Engineer: The site on this MoaD/ThiS family protein from a Candidatus Bathyarchaeota archaeon mixes charged side chains, hydrophobic ones and exposed backbone. How does a nanobody suit all three?

Target: MVTVYVEFRGEAKRRLGIDKLTVELPENASFIELLEELERKFGWSFKDEFVDESTGSLNSKVVVLVNKTPLRRDFRLLKLKNGDTVVLFPHTVCGG

Starting nanobody: QVQLQESGGGLVQAGGSLRLSCAASGSTFSIVFMGWYRQAPGKEREQVAGIFSEGSINYADSVKGRFTISRDNDTVYLQMNSLKPEDTAVYYCAAYKHDYYDPWKLYDYWGQGTQVTVSS

Predicted structure:
């Protein structure tokens, strides 16, 4: 098992009422598996928010940082490691 | 420490209704989420509905339009209408509580489960 440190920003933080959470994942878990675990726990459609379902790539309107580095579009090759930090910043809604 | 008390399960014919209740007691002031989960034989436990402390609500797609979650203080209800045989499962109430001292730690508390059986 690996422990991943997740920070919620923006709308995710507002809806959850928390900004930080540790998540336990299997060895070599992907970003998608992290999102699936969060969906199982809270029911919010994290995959729909962060993944462009037409391409399977990261949604262009969100920000994801892994160890302070922006997650690239081809995130499917990324394997999360014990102690990794993941910041989830969902789509920002502009007032105009 | 949080204790969850479930009630309202039972046997009902397809098309019928049931209302589940879950009362939380103990140190409830830092509960951030309460929800209903279900597990049918041979299947993994799945979320049915949940309500966050700030009022946001989530539903599983399979129950949207038929089930309604609501909250009154530390008691959460699940109104289940238009029940189908595939809704047959043990329904669990869960609450997530943020640790006062460790901002990374979230505790989960679970009820004992209540059986819902929908006959055709």
């Amino acid at each position: 098992m690996v422990t991943v440190y997740v920070e919620f920003r923006g709308e995710a933080k507002r809806r959850l009422g928390i900004d930080k959470l540790t998540v336990e994942l299997p060895e070599n878990a992907s970003f998608i598996e992290l999102l699936e675990e969060l969906e199982r726990k809270f029911g919010w459609s994290f995959k729909d928010e962060f993944v462009d379902e037409s391409t399977g790539s990261l949604n262009s309107k969100v920000v994801v940082l892994v160890n302070k580095t922006p997650l690239r579009r081809d995130f499917r090759l990324l394997k999360l490691k014990n102690g990794d930090t993941v910041v989830l910043f969902p789509h920002t809604v502009c007032g105009g | 420490q949080v204790q969850l008390q479930e009630s309202g399960g039972g046997l009902v014919q397809a098309g019928g209704s049931l209302r589940l209740s879950c009362a939380a007691s103990g140190s409830t002031f830092s509960i951030v989420f309460m929800g209903w989960y279900r597990q049918a034989p041979g299947k993994e436990r799945e979320q049915v509905a949940g309500i966050f402390s700030e009022g946001s609500i989530n539903y599983a797609d399979s129950v949207k339009g038929r089930f309604t979650i609501s909250r009154d203080n530390d008691t959460v209800y699940l109104q289940m209408n238009s029940l189908k045989p595939e809704d047959t499962a043990v329904y669990y109430c869960a609450a997530y509580k943020h640790d006062y001292y460790d901002p990374w730690k979230l505790y989960d508390y679970w009820g004992q489960g209540t059986q819902v059986t929908v006959s055709s």

Analyst: Nonpolar surfaces need close-fitting cover, and buried polar groups need hydrogen-bond partners. All structures and outcomes here are model predictions, and experiments might disagree. Numbering is sequential along each chain, with no antibody scheme.

Engineer: What does Phe33 to Tyr do in the binder's CDR1?

Analyst: It ranks worse, so the start remains the parent. Phe33 rests against the target's Phe42. With the hydroxyl added, the complex cannot be placed reliably, so the cause is unclear.

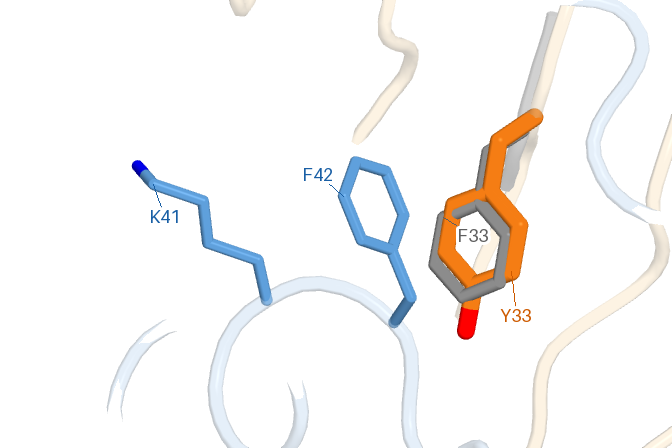
Phe33 to Tyr near target Lys41 and Phe42, with the old side chain gray, the new one orange and target residues blue. Only one of the repeated predictions is pictured each time, with dashes for its possible hydrogen bonds; the text goes by what most predictions agree on, which may be fewer bonds.

Engineer: And Phe52 to Asn in CDR2, with His98 to Gln in CDR3?

Analyst: The pair is expected to enhance affinity and becomes the parent. Phe52 lay against target Arg15, Leu16 and Phe42. Asn52 hydrogen-bonds to the backbone of target Arg14 and Arg15 and touches Leu16 and Gly17, so its amide may suit this helix end. Position 98 trades target Ile18 for a glancing contact with Asp19, and binder Tyr96 loses its backbone hydrogen bond to target Lys41. This design alone cannot divide the credit.

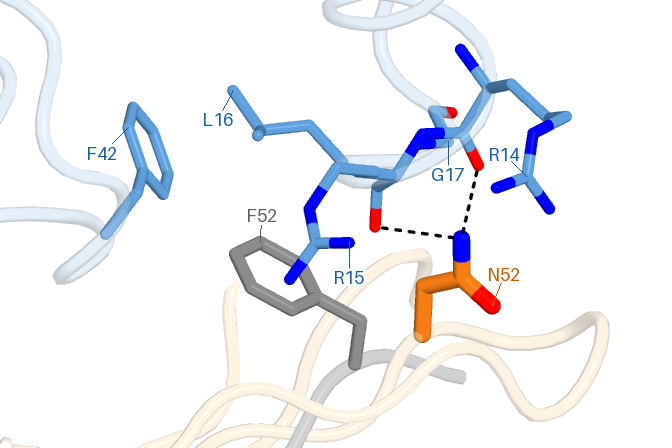
Phe52 to Asn, with target Arg14, Arg15, Leu16, Gly17 and Phe42.

Engineer: What about Tyr96 to Phe in CDR3?

Analyst: That ranks worse and is dropped. Tyr96 contacts target Phe42, and the mutant has no dependable binding geometry. The hydroxyl seems to matter, though the parent's contacts don't show why.

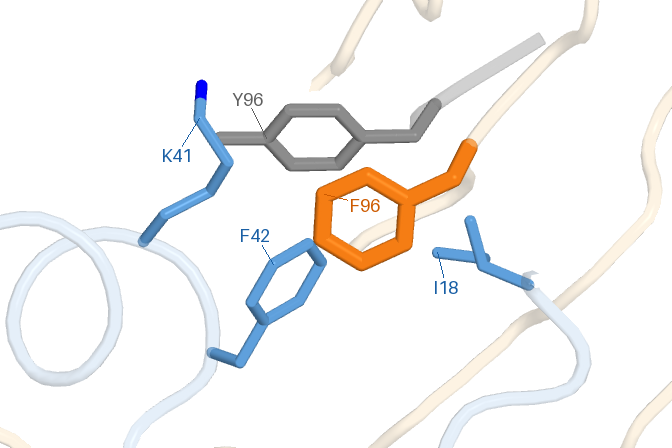
Tyr96 to Phe beside target Ile18, Lys41 and Phe42.

Engineer: Asp108 to Glu, also in CDR3?

Analyst: The ranking is essentially unchanged, and the parent stays. Asp108 has no lasting partner on the target, while the longer Glu forms a salt bridge with target Lys41. The cost of taking both charges partly out of water may cancel the gain.

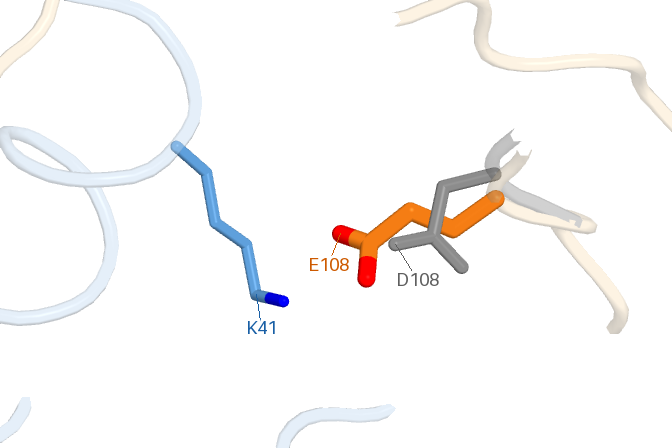
Asp108 to Glu, with target Lys41.

Engineer: How do Tyr96 to Val and Pro103 to Phe fare together?

Analyst: Far worse than the parent, so neither is kept. The ring that met target Phe42 is gone, and a bulky one replaces a proline that only grazed target Lys20. The binding mode becomes uncertain, and either mutation could be responsible.

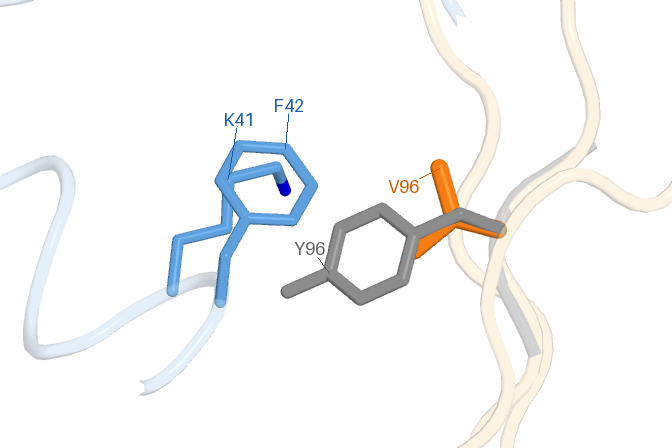
Tyr96 to Val near target Lys41 and Phe42.

Engineer: What happens with Asn58 to Phe in CDR2?

Analyst: It is expected to reduce affinity sharply and is discarded. Asn58 hydrogen-bonds to target Arg15 and the backbone of Phe42. No trustworthy complex emerges with Phe, whose rigid ring may be too large here.

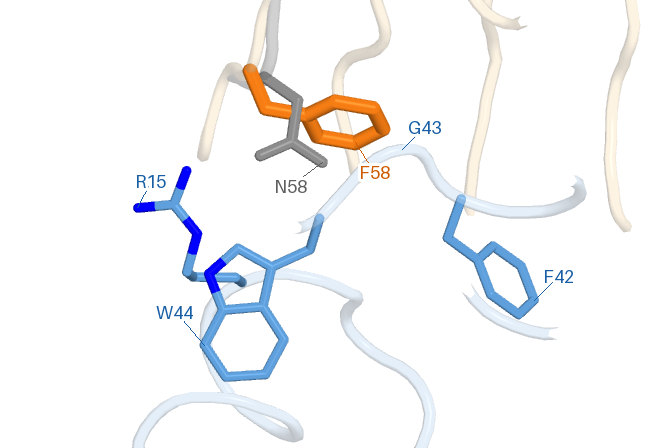
Asn58 to Phe, laid onto the parent's pose, with target Arg15, Phe42, Gly43 and Trp44.

Engineer: And Asn58 to Tyr, with Trp104 to Tyr in CDR3?

Analyst: This ranks far worse and is set aside. Trp104 spreads over the target's strands, at Tyr5 to Glu7, Lys20 and Leu21, and pairs backbones with Thr22. The mutant's position is unresolved. A smaller ring may cover less, but a ring at binder position 58 could explain the drop alone.

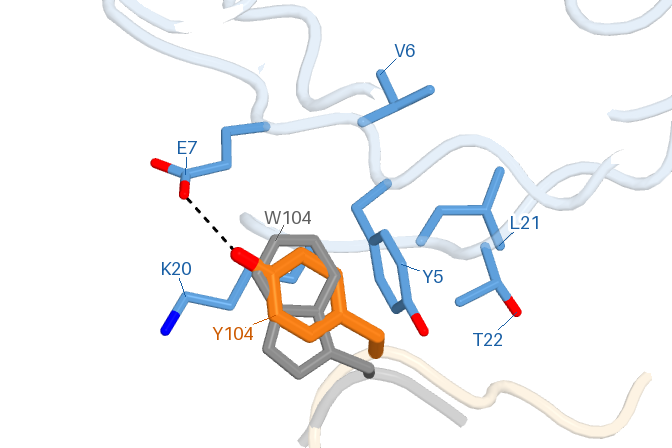
Trp104 to Tyr, with target Tyr5, Val6, Glu7, Lys20, Leu21 and Thr22.

Engineer: Suppose Phe33 to Tyr comes with Leu106 to Asn in CDR3?

Analyst: The design ranks about level, leaving the parent in place. Tyr33 touches target Leu16 and Phe42, just as Phe does. Leu106 contacted target Ile18 and Leu21, while Asn keeps Leu21 and hydrogen-bonds to the backbone of Lys20 and Thr22. Polar gains may offset the lost nonpolar contact.

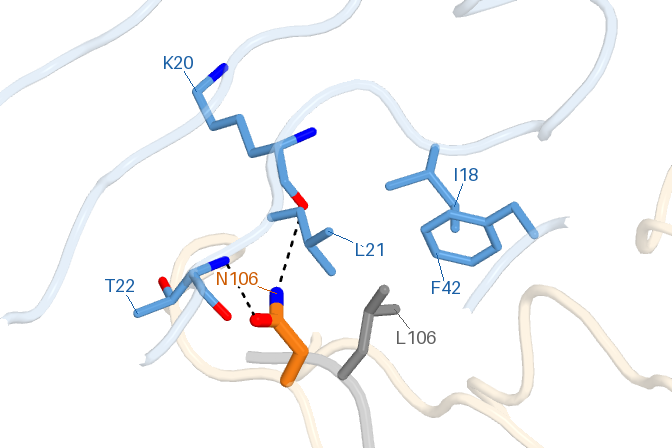
Leu106 to Asn among target Ile18, Lys20, Leu21, Thr22 and Phe42.

Engineer: What does Tyr96 to His do?

Analyst: A large reduction in affinity is expected, so Tyr stays. The mutant yields no reliable arrangement. A smaller, more polar ring is plausibly a poor neighbor for target Phe42.

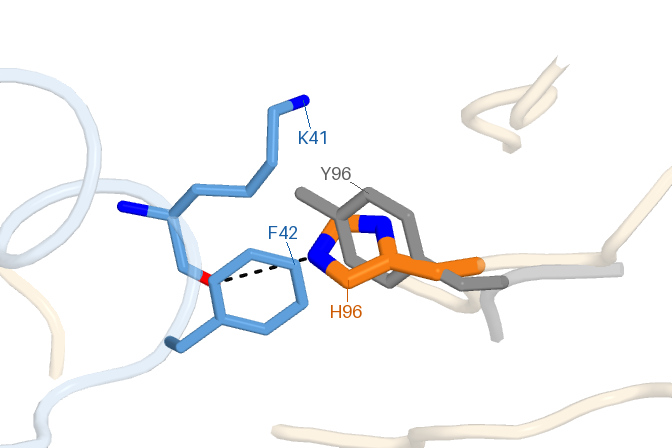
Tyr96 to His near target Lys41 and Phe42.

Engineer: Val32 to Asn, in CDR1?

Analyst: It ranks better and is carried into the parent. Val32 only leaned on target Ile18. Asn keeps that contact and adds a hydrogen bond to the backbone of target Gly17, probably satisfying an exposed polar group in that loop.

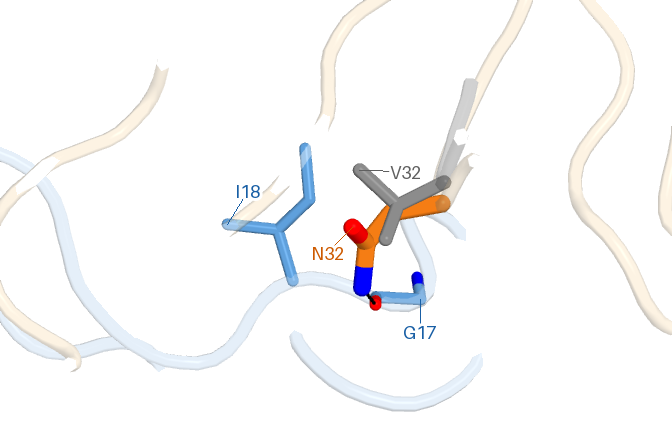
Val32 to Asn beside target Gly17 and Ile18.

Engineer: How about Asn58 to Ile?

Analyst: Ile is expected to enhance affinity, and this becomes the parent. It gives up Asn's hydrogen bond to the backbone of target Phe42 and settles against Gly43 and Trp44. Meanwhile, the backbone of binder Ile57 gains a hydrogen bond to target Arg15. A branched hydrophobe seems to fit where a ring did not.

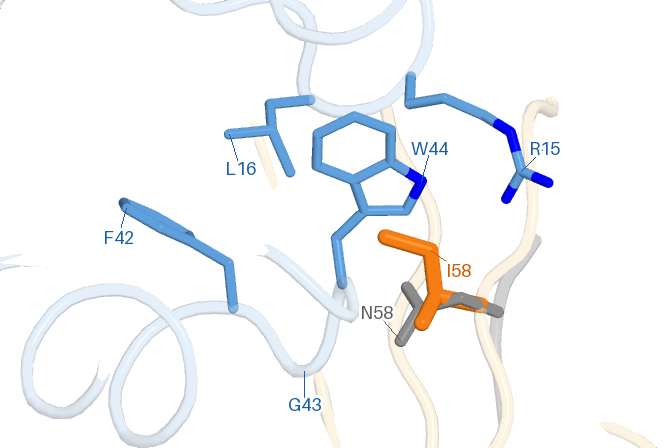
Asn58 to Ile, with target Arg15, Leu16, Phe42, Gly43 and Trp44.

Engineer: And Asn52 to Asp?

Analyst: That ranks far worse and is not retained. Asn52 bonds to the backbone of target Arg14 and Arg15, while the Asp design has no well-defined placement. Despite the nearby arginines, the likely partners are backbone carbonyls, to which an amide can donate hydrogen bonds and a carboxylate cannot.

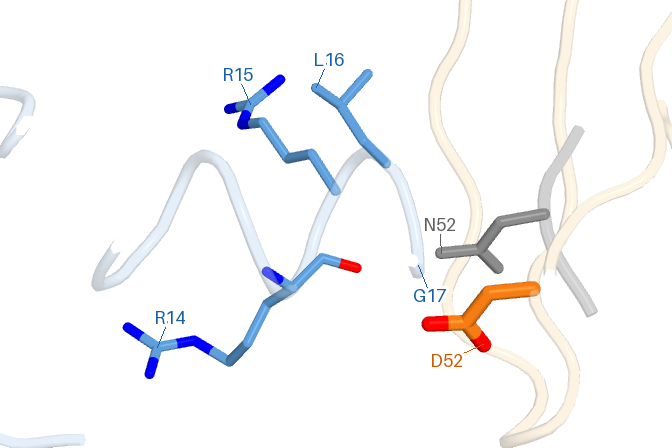
Asn52 to Asp near target Arg14, Arg15, Leu16 and Gly17.

Engineer: What about Asn52 to Phe, the starting residue?

Analyst: The reversal is expected to reduce affinity greatly, so Asn remains. Phe regains target Arg15, Leu16 and Phe42, and binder Tyr96 recovers its bond to target Lys41. However, both backbone hydrogen bonds from position 52 vanish, and binder Phe33 and Gln47 lose contacts. This isolates Asn52 as valuable in the current parent.

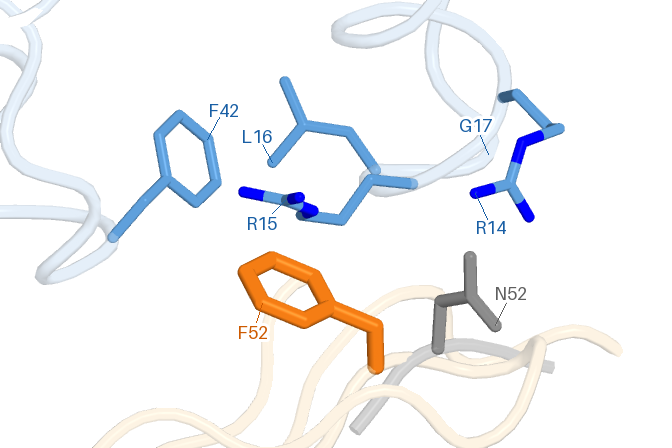
Asn52 to Phe, with target Arg14, Arg15, Leu16, Gly17 and Phe42.

Engineer: Ser56 to Asn with Ile58 to Val, both in CDR2?

Analyst: Together they rank far worse, and the parent stands. Position 56 swaps contact with target Arg15 for a hydrogen bond to the backbone of Arg14. Val58 loses target Gly43 and Trp44, and binder Phe33 leaves target Phe42. Val may be too short, though its effect isn't isolated.

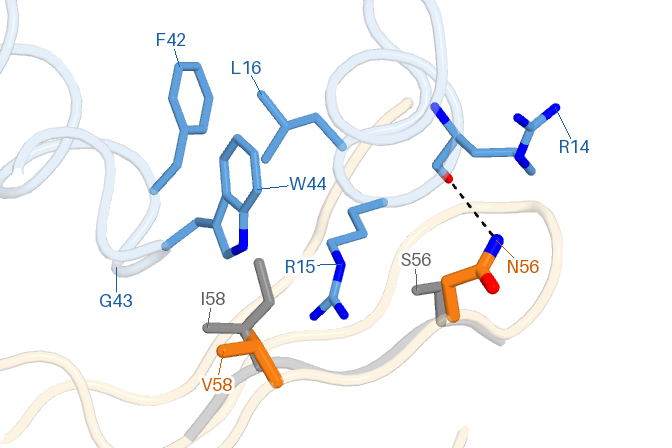
Ile58 to Val and Ser56 to Asn, with target Arg14, Arg15, Phe42, Gly43 and Trp44.

Engineer: What does Ile57 to Leu do in that loop?

Analyst: It leaves the ranking about the same, and Ile stays. Ile57 bonds to target Arg15 through its backbone, whereas Leu only brushes that residue. Neither that bond nor the side chain's branching appears decisive.

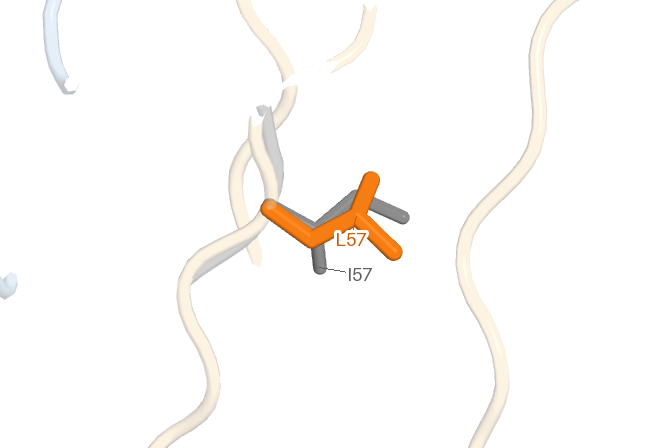
Ile57 to Leu, with no target residue near enough to draw.

Engineer: And Ile57 to Glu with Ile58 to Met?

Analyst: Expected affinity is reduced, so both are dropped. Glu57 loses the backbone bond and forms no salt bridge with target Arg15. Met58 keeps target Trp44 but trades Gly43 for Arg15 and Leu16, while binder Asn52 and Ser56 lose contacts. The longer chain may displace the loop, but Glu could contribute.

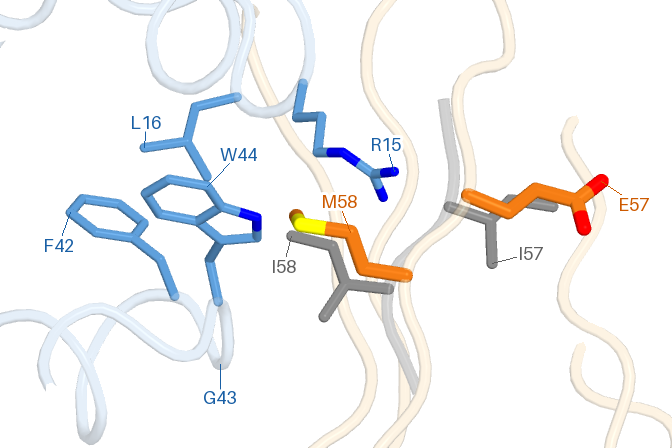
Ile58 to Met and Ile57 to Glu, with target Arg15, Leu16, Gly43 and Trp44.

Engineer: How does Tyr96 to Phe do alongside Trp104 to Arg?

Analyst: It ranks worse, and the parent is unchanged. Phe96 keeps target Phe42 and adds Lys41. Arg104 preserves the backbone pairing with target Thr22, but of Trp's broad footprint it covers only Tyr5 and Lys20. That may hurt, although Phe96 alone already ranked worse in an earlier parent.

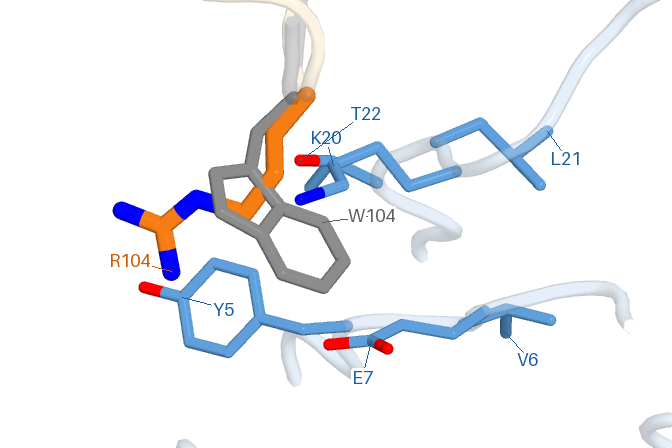
Trp104 to Arg, with target Tyr5, Val6, Glu7, Lys20, Leu21 and Thr22.

Engineer: Asn52 to His with Ile58 to Asn?

Analyst: This combination ranks far worse and is discarded. His52 sits much as Phe did, bonding to the backbone of target Leu16 instead of Arg14 and Arg15. Asn58 keeps target Gly43 but loses Trp44, and binder Phe33 loses target Leu16 and Phe42. Both mutations plausibly contribute.

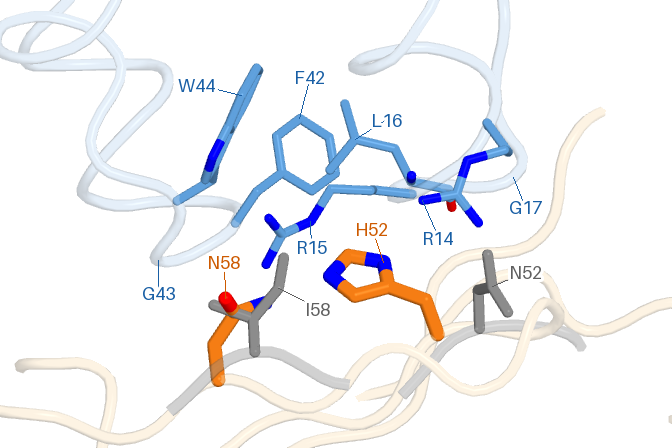
Asn52 to His and Ile58 to Asn, with target Arg14, Arg15, Leu16, Phe42, Gly43 and Trp44.

Engineer: And Ile58 to Gln with Tyr96 to Asp?

Analyst: They are expected to reduce affinity steeply, and neither is kept. Polar groups replace the side chains that met target Gly43, Trp44 and Phe42, and no credible complex results. Lost nonpolar cover is a plausible cause, with the shares unknown.

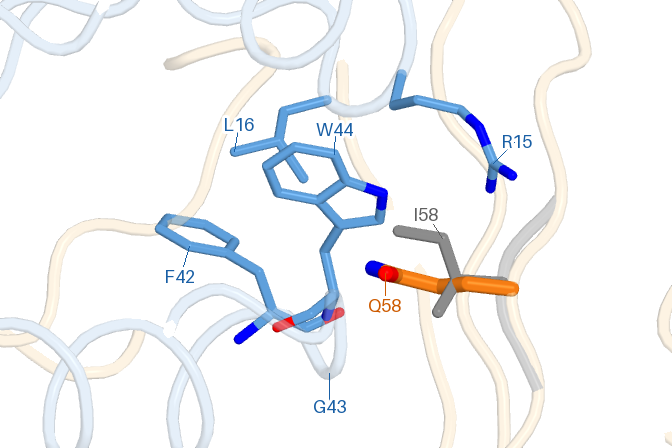
Ile58 to Gln, laid onto the parent's pose, with target Arg15, Leu16, Phe42, Gly43 and Trp44.

Engineer: Which design comes out best overall?

Analyst: The one carrying Val32 to Asn, Phe52 to Asn, Asn58 to Ile and His98 to Gln. It ranks far better than the start, with moderate confidence in its predicted interface.

Final nanobody: QVQLQESGGGLVQAGGSLRLSCAASGSTFSINFMGWYRQAPGKEREQVAGINSEGSIIYADSVKGRFTISRDNDTVYLQMNSLKPEDTAVYYCAAYKQDYYDPWKLYDYWGQGTQVTVSS

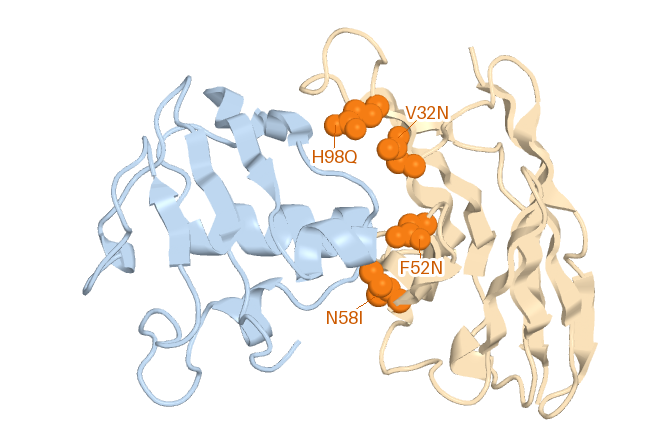
The final complex, with the target pale blue, the binder pale orange and side chains that differ from the start as orange spheres.

Engineer: So what does this target want from a binder?

Analyst: The predictions favor small amides at binder positions 52 and 32, bonding to the target backbone at Arg14, Arg15 and Gly17. They favor Ile58 against target Gly43 and Trp44, and Phe33 and Tyr96 around target Phe42, whose backbone, with Lys41's, bonds to the binder's framework Gln47 and Tyr37. Binder Trp104 covers the target's strands, beside Leu106 on target Ile18 and Leu21. Binder Gln98 ends up bonding to target Asp19 and Lys20, but neither it nor Trp104 is varied alone.

The predictions argue against a carboxylate or ring at binder position 52, a ring at 58, and replacing Tyr96. An extra salt bridge to target Lys41 brings no clear gain. What they reward is a hydrogen-bond partner for exposed backbone and a well-sized hydrophobe on the nonpolar surface beside it.